Fitting a nanobody to a bacterial acyl carrier protein

A surface rich in alanine and glycine gives a binder few side chains to hold, and when charged residues border it, any close approach must also satisfy their charges. That is the problem posed by this largely helical site on a bacterial acyl carrier protein. Our binder is a nanobody, with the binding loops CDR1, CDR2 and CDR3, and each chain is numbered sequentially, without antibody conventions. All structures and binding changes here are computational predictions, not observations.

Target sequence: MTVTANETFAADAVAAHLKQFIVDALFIDMEPAEITDDMLLGTDVGVDSLGFAELLAHLEDEYGISVTDGEFVPDNFATVGRIVALVGRKLAG

Starting nanobody: QVQLVESGGGLVQAGGSLRLSCAASRSIFSINLMGWYRQAPGKQRELVADITRGGSTAYADSVKGRFTIARDNAKNTAYLQMNSLKPEDTAVYYCNAISGGNLFISLWGQGTQVTVSS

Folding the sequences together gives this model.
Amino acid sequence: MTVTANETFAADAVAAHLKQFIVDALFIDMEPAEITDDMLLGTDVGVDSLGFAELLAHLEDEYGISVTDGEFVPDNFATVGRIVALVGRKLAG
Amino acid sequence: QVQLVESGGGLVQAGGSLRLSCAASRSIFSINLMGWYRQAPGKQRELVADITRGGSTAYADSVKGRFTIARDNAKNTAYLQMNSLKPEDTAVYYCNAISGGNLFISLWGQGTQVTVSS
């Protein structure tokens, strides 16, 4: 992937990775590109409680971050866009 | 390079309103998340509200229904409308932006004092 100045490529890369993980590892019957950043992962995409736990574990392992119980909440996990915001905040320190 | 400039703080009576603004000094397309934190004396800095590039918002429970965050991507500016202010809202309010370019980088404003008199 070619990076250009002032683009949000790191955020886009996390979003793309999450969409691929959701499809492949959580066995969601969609193409990754069909998952928009705004879709509700629970109701629109079909991720269940076990899927969210697997997603949490994956994020912590992939990005080397620690997500607290207070952070593992719908405001942070409802959509790909919110998860990207959480990952970005944790990686920025 | 990029600086965050905050404005809109001040002294207001309980029940009043204030609008905080936070403007990035230069246009960059890498700002993924903008938000407001606050810190009262003797307390840790706490999240008040944030908003993603796509417009998804989140709020601290203590401000839900009273505060509204908005973002104008064309102006690289975030706004925090604070209504029904209470003395417990008194704090220094800091704008924060998370860049998502090559790396995620946290940028902070200088802070603006909000004081709510009873």

At the start, the binder's CDR1 rests on target A11 and A85. In CDR2, D50 forms salt bridges with target R82 and R89, and R53 forms one with target D12. CDR3 pairs its backbone with target A10 and A11 and sets F104 against a nonpolar patch. Each variant is built on the working design, the best so far, and compared with it.

After S30G/N32M/N102V, the binder is predicted to hold the target about as tightly as the working design does. In CDR1, position 30 has no steady contact as either residue, while methionine at 32 trades asparagine's contact with target A11 for target V84 and A85. Position 102 in CDR3 stays peripheral, and binder I98 loses target A92. Gains and losses may cancel, and the starting sequence remains the working design.

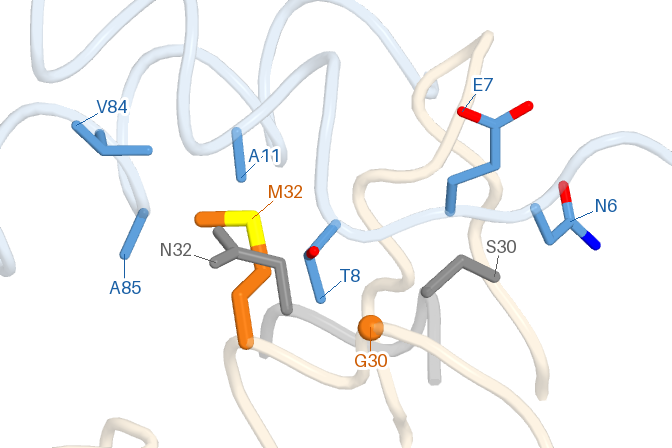
N32M and S30G near target A11, V84 and A85, with old side chains in gray, new ones in orange and target residues in blue. Only one of the repeated predictions is pictured each time, with dashes for its possible hydrogen bonds; the text follows the consensus of the predictions, so the two can differ.

T57I/G100P yields a binder expected to grip the target far less firmly. Binder T57, in CDR2, only grazes target R82, but G100 in CDR3 makes backbone hydrogen bonds with target A10 and A11. The variant cannot be placed reliably on the target. Proline has no amide hydrogen and restricts the backbone, making it the likelier cause, though the replacements are not separated.

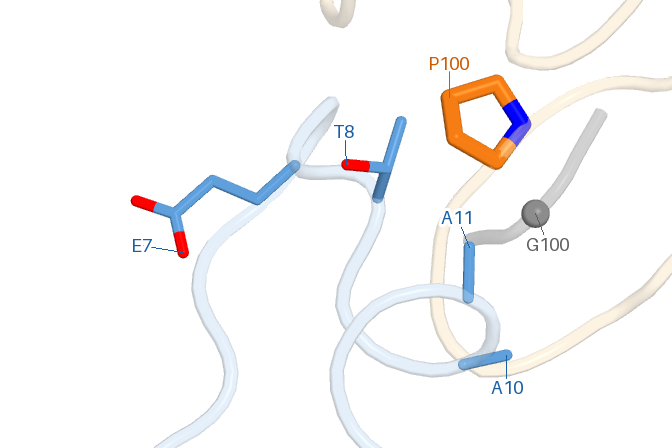
G100P, laid onto the working design's pose, beside target A10 and A11.

Relative to the working design, N32S/D50F seems, in the model, to strongly disfavor complex formation. No dependable bound structure emerges. Serine shortens the binder side chain that meets target A11, while phenylalanine puts an uncharged ring where D50 pairs with target R82 and R89. Losing those salt bridges is probably the greater cost.

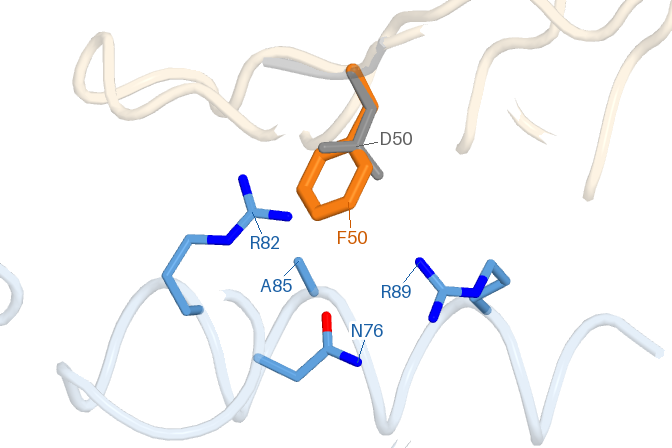
D50F, superimposed on the working design's pose, with target R82, A85 and R89.

The replacement F104Y is made to the binder, and the predicted outcome is a large decline in binding. F104, in CDR3, nestles among target A10, A11, V14, G88, L91 and A92. Tyrosine adds only a hydroxyl, yet the variant's placement becomes uncertain. We can infer that this nonpolar pocket lacks either room or a hydrogen-bond partner for that group.

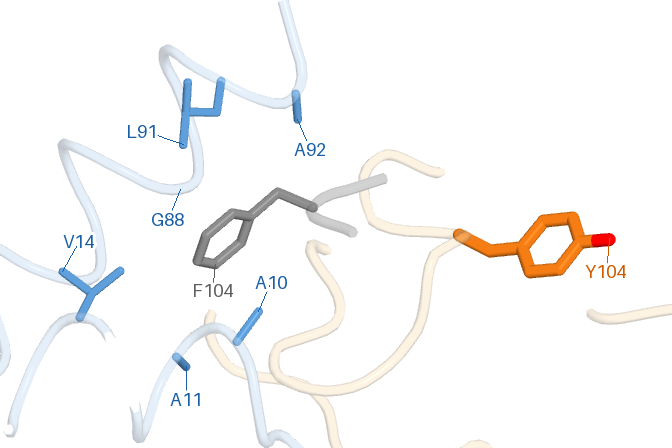
F104Y, overlaid on the working design's pose, among target A10, V14, G88 and L91.

With N32Y/A58R, the modelled hold on the target is much looser than the working design's. Binder N32 lies against target A11, and A58 in CDR2 against target D75. Both replacements add bulk, and although arginine might pair with D75, it also brings positive charge toward target R82. With no trustworthy complex to inspect, this variant cannot tell us which is responsible.

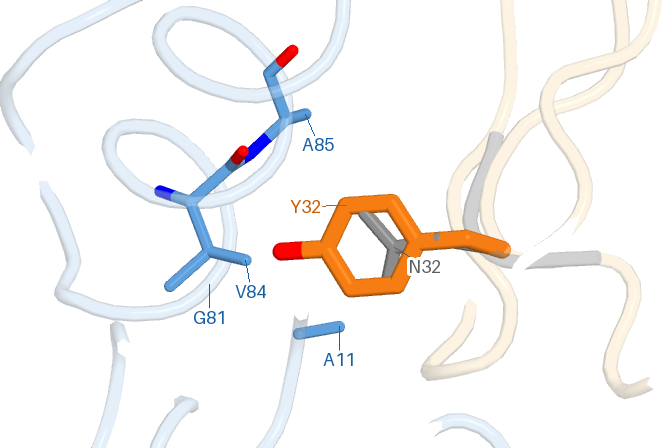
N32Y, placed on the working design's pose, near target A11, G81, V84 and A85.

N102S gives a binder computed to grip the target about as firmly as before. Asparagine at this CDR3 position merely brushes target F9 and A10, and serine brushes only A10. A side chain at the fringe apparently has little to lose by shrinking. The working design is unchanged.

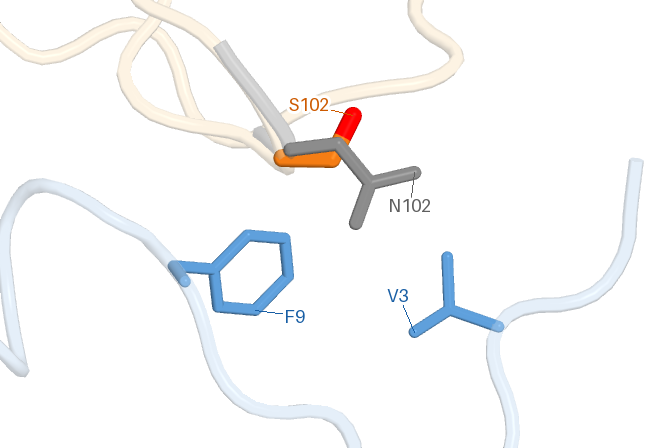
N102S with target V3 and F9.

Compared with the working design, S30H/A58I/L103Q is predicted to strongly favor complex formation. Where serine has no steady partner, binder H30 lies against target F9 and D12 and hydrogen-bonds to D12, a natural role for a polar ring. Binder I58 keeps alanine's contact with target D75 and also reaches target R82, to which binder S56 gains a hydrogen bond. Q103, in CDR3, only skims target A10. The contacts point to positions 30 and 58 without dividing the credit, and all three replacements enter the working design.

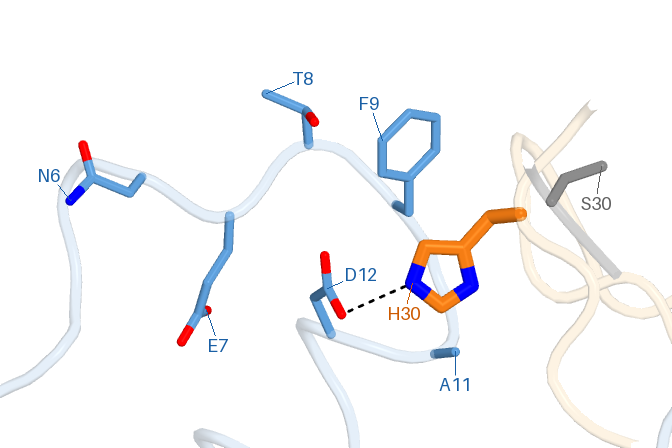
S30H beside target F9, A11 and D12.

CDR1 is changed by H30G/N32D/L33Y, and the computed result is a steep decline in binding. Glycine gives up histidine's contacts with target F9 and D12. Binder D32 still meets target A11 and Y33 still meets target A85, but these alanines now face a charge and a bulkier ring. Binder I98 also loses target A92. Removing the histidine plausibly matters, though any of the replacements could contribute.

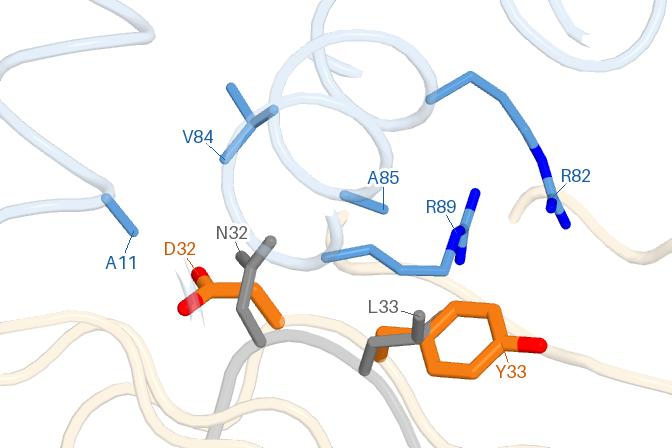
L33Y and N32D near target A11, V84, A85 and R89.

After T57D/F104H, the binder is expected to hold on far more loosely, and it settles into no convincing position. Binder residue 57 is marginal, just touching target R82, whereas F104 fills the pocket by target V14 and L91. Histidine is smaller and more polar than phenylalanine, so a poorer fit there would agree with F104Y, although T57D may share the blame.

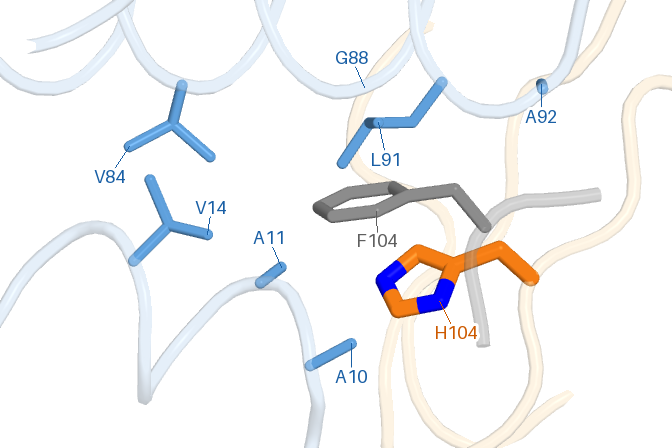
F104H, set onto the working design's pose, among target A10, V14, G88 and L91.

F29K/G100S produces a binder predicted to grip the target more firmly. In CDR1, F29 has no steady contact and lysine only grazes target F9. Binder S100 keeps glycine's backbone hydrogen bond to target A10 and exchanges the one to A11 for close packing, while binder H30 loses its hydrogen bond to target D12. These mixed changes do not clearly explain the gain. Both replacements are carried forward.

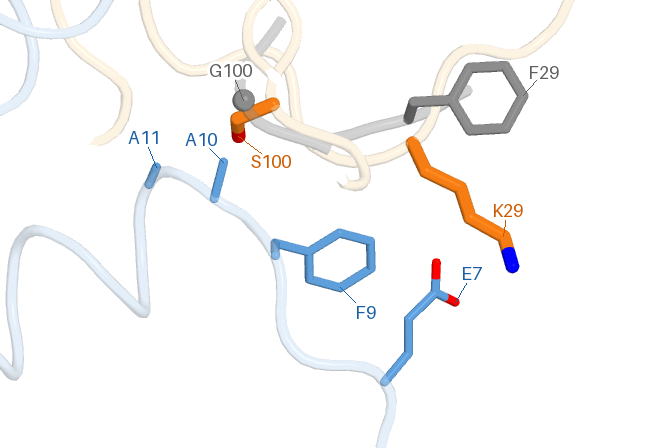
G100S and F29K near target F9, A10 and A11.

Set against the working design, I51T/G101I/I105H appears in the calculation to disfavor the complex. Binder positions 51 in CDR2 and 105 in CDR3 stay at the margins, by target R82 and A92 respectively. Binder I101 leans on target E7 and F9 but lacks glycine's backbone hydrogen bond to A10, while binder N102 gains hydrogen bonds to the backbone of target T8. A branched side chain may push the loop into a less favorable arrangement.

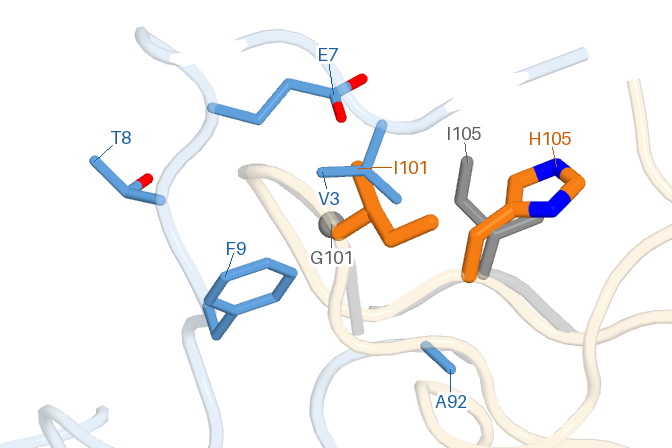
G101I and I105H with target E7, T8, F9 and A92.

N32Y is introduced alone, and the predicted outcome is an improvement in binding. Asparagine contacts only target A11, while tyrosine spans A11, V84 and A85 and hydrogen-bonds to the backbone of target G81. Binder T52 loses its packing on target R82. A broad ring seems to suit these small nonpolar residues, and this hydroxyl finds a partner. The earlier N32Y/A58R decline therefore points toward the arginine, though the surrounding sequence has changed since. Y32 joins the working design.

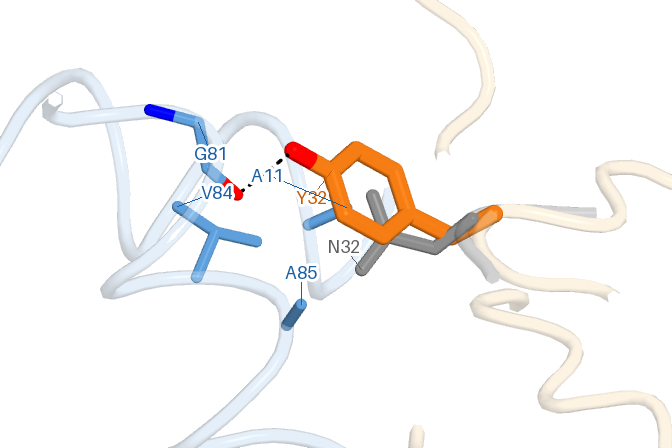
N32Y with target A11, G81, V84 and A85.

After S100D, the modelled binder holds the target about as tightly as the working design does. Binder S100 now lies against target A10 and A11, and aspartate keeps the A11 contact while hydrogen-bonding to A10 through its backbone. The position seems to accept a short polar side chain, charged or not. Serine is retained.

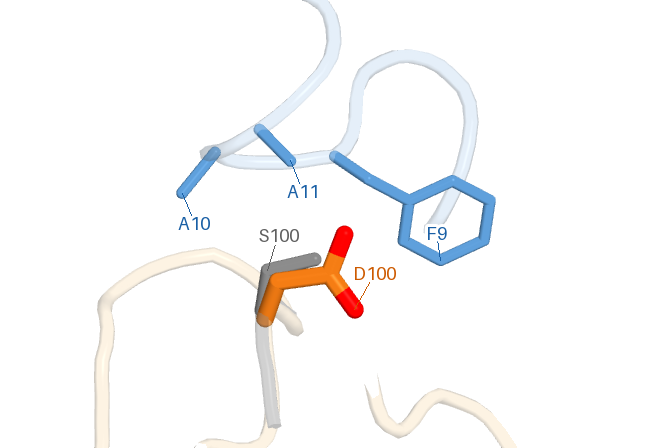
S100D beside target F9, A10 and A11.

Y32D/S100G/G101N yields a binder with a weaker predicted grip. Binder D32 scarcely reaches target A11 and forfeits tyrosine's contacts with G81, V84 and A85. Binder G100 makes a backbone hydrogen bond to target A11, but N101 loses the one to A10, and H30 leaves target F9. New packing by binder T52, I98 and Q103 on target R82, G88 and T8, respectively, evidently does not compensate. Losing the tyrosine probably accounts for part of the decline.

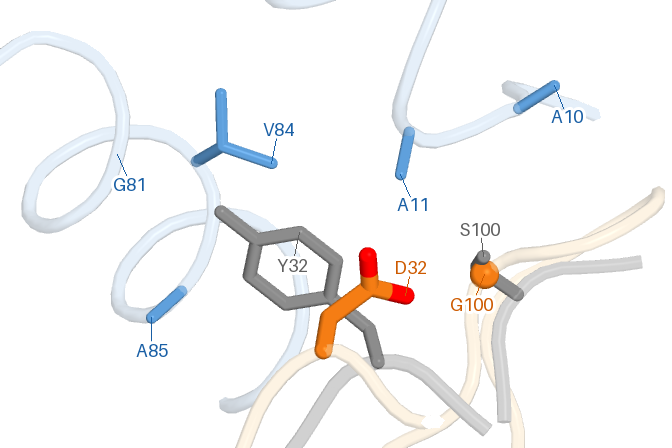
Y32D and S100G near target A10, A11, G81, V84 and A85.

Relative to the working design, D50G is computed to disfavor complex formation severely, leaving no credible binding arrangement. Glycine removes the binder carboxylate that pairs with target R82 and R89. Since nothing else is replaced, this result and the earlier one containing D50F together suggest that those salt bridges anchor CDR2.

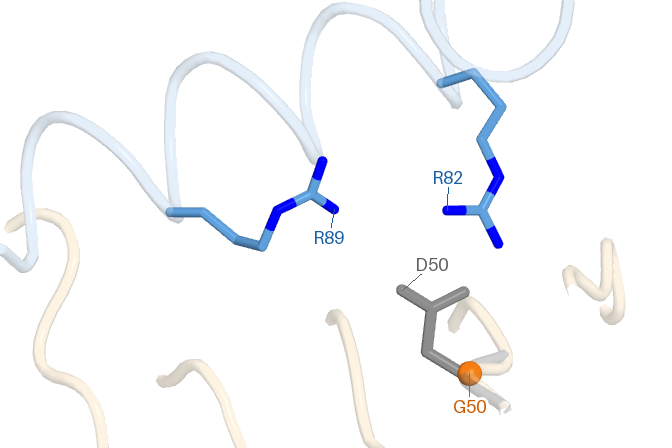
D50G, laid over the working design's pose, facing target R82 and R89.

The binder receives T52S/F104Y, and the expected outcome is a large decline in binding. Its position on the target is again unresolved. Binder T52, in CDR2, only lightly touches target G81, R82 and A85, whereas tyrosine at 104 again brings a hydroxyl to the nonpolar pocket. F104Y alone has already had this effect, so it is the probable cause.

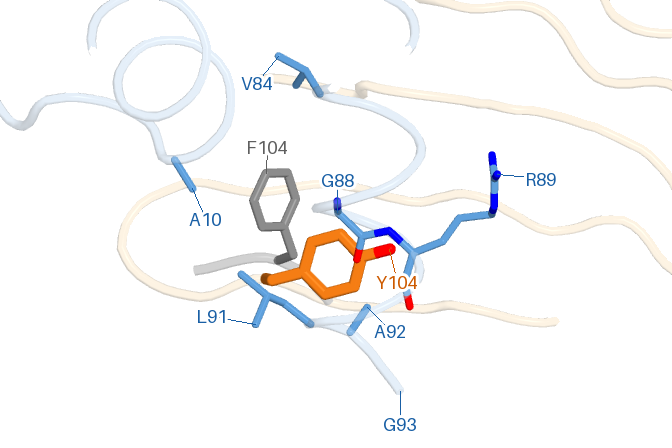
F104Y, mapped onto the working design's pose, near target A10, G88, L91 and A92.

The best design overall carries F29K/S30H/N32Y/A58I/G100S/L103Q. It is predicted to bind far better than the starting nanobody, and its interface is modelled with confidence.

Final nanobody: QVQLVESGGGLVQAGGSLRLSCAASRSIKHIYLMGWYRQAPGKQRELVADITRGGSTIYADSVKGRFTIARDNAKNTAYLQMNSLKPEDTAVYYCNAISSGNQFISLWGQGTQVTVSS

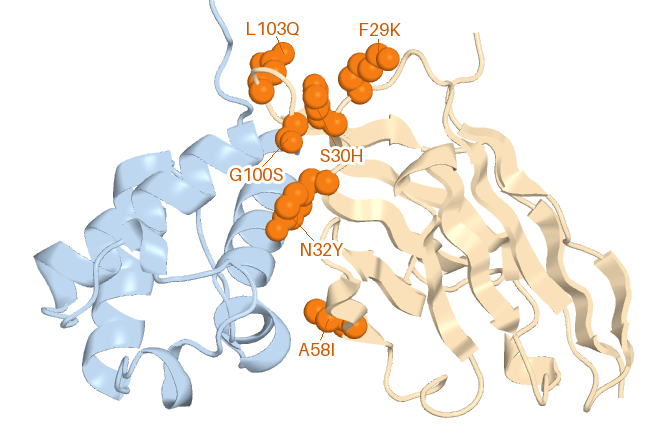
The whole final complex, with the target in pale blue, the binder in pale orange and side chains that differ from the start as orange spheres.

The predictions favor two anchors on the binder: phenylalanine at 104, in the nonpolar pocket by target V14, G88 and L91, and aspartate at 50, facing target R82 and R89. They also favor tyrosine at 32, covering target A11, V84 and A85 and bonding to the G81 backbone. Histidine at 30 against target F9 and isoleucine at 58 against target D75 and R82 are supported as part of a group. Binder R53 keeps its salt bridge to target D12 and S56 its hydrogen bonds to R82, though neither is ever varied.

Along target A10 and A11, the predictions favor a CDR3 backbone free to hydrogen-bond, with a short side chain at 100 and glycine at 101, while the side chain at 102 matters little. They argue most clearly against making the ring at 104 more polar or removing the acid at 50. Proline at 100, arginine at 58, aspartate at 32 and larger residues at 101 also look unpromising, but each appears only alongside other replacements.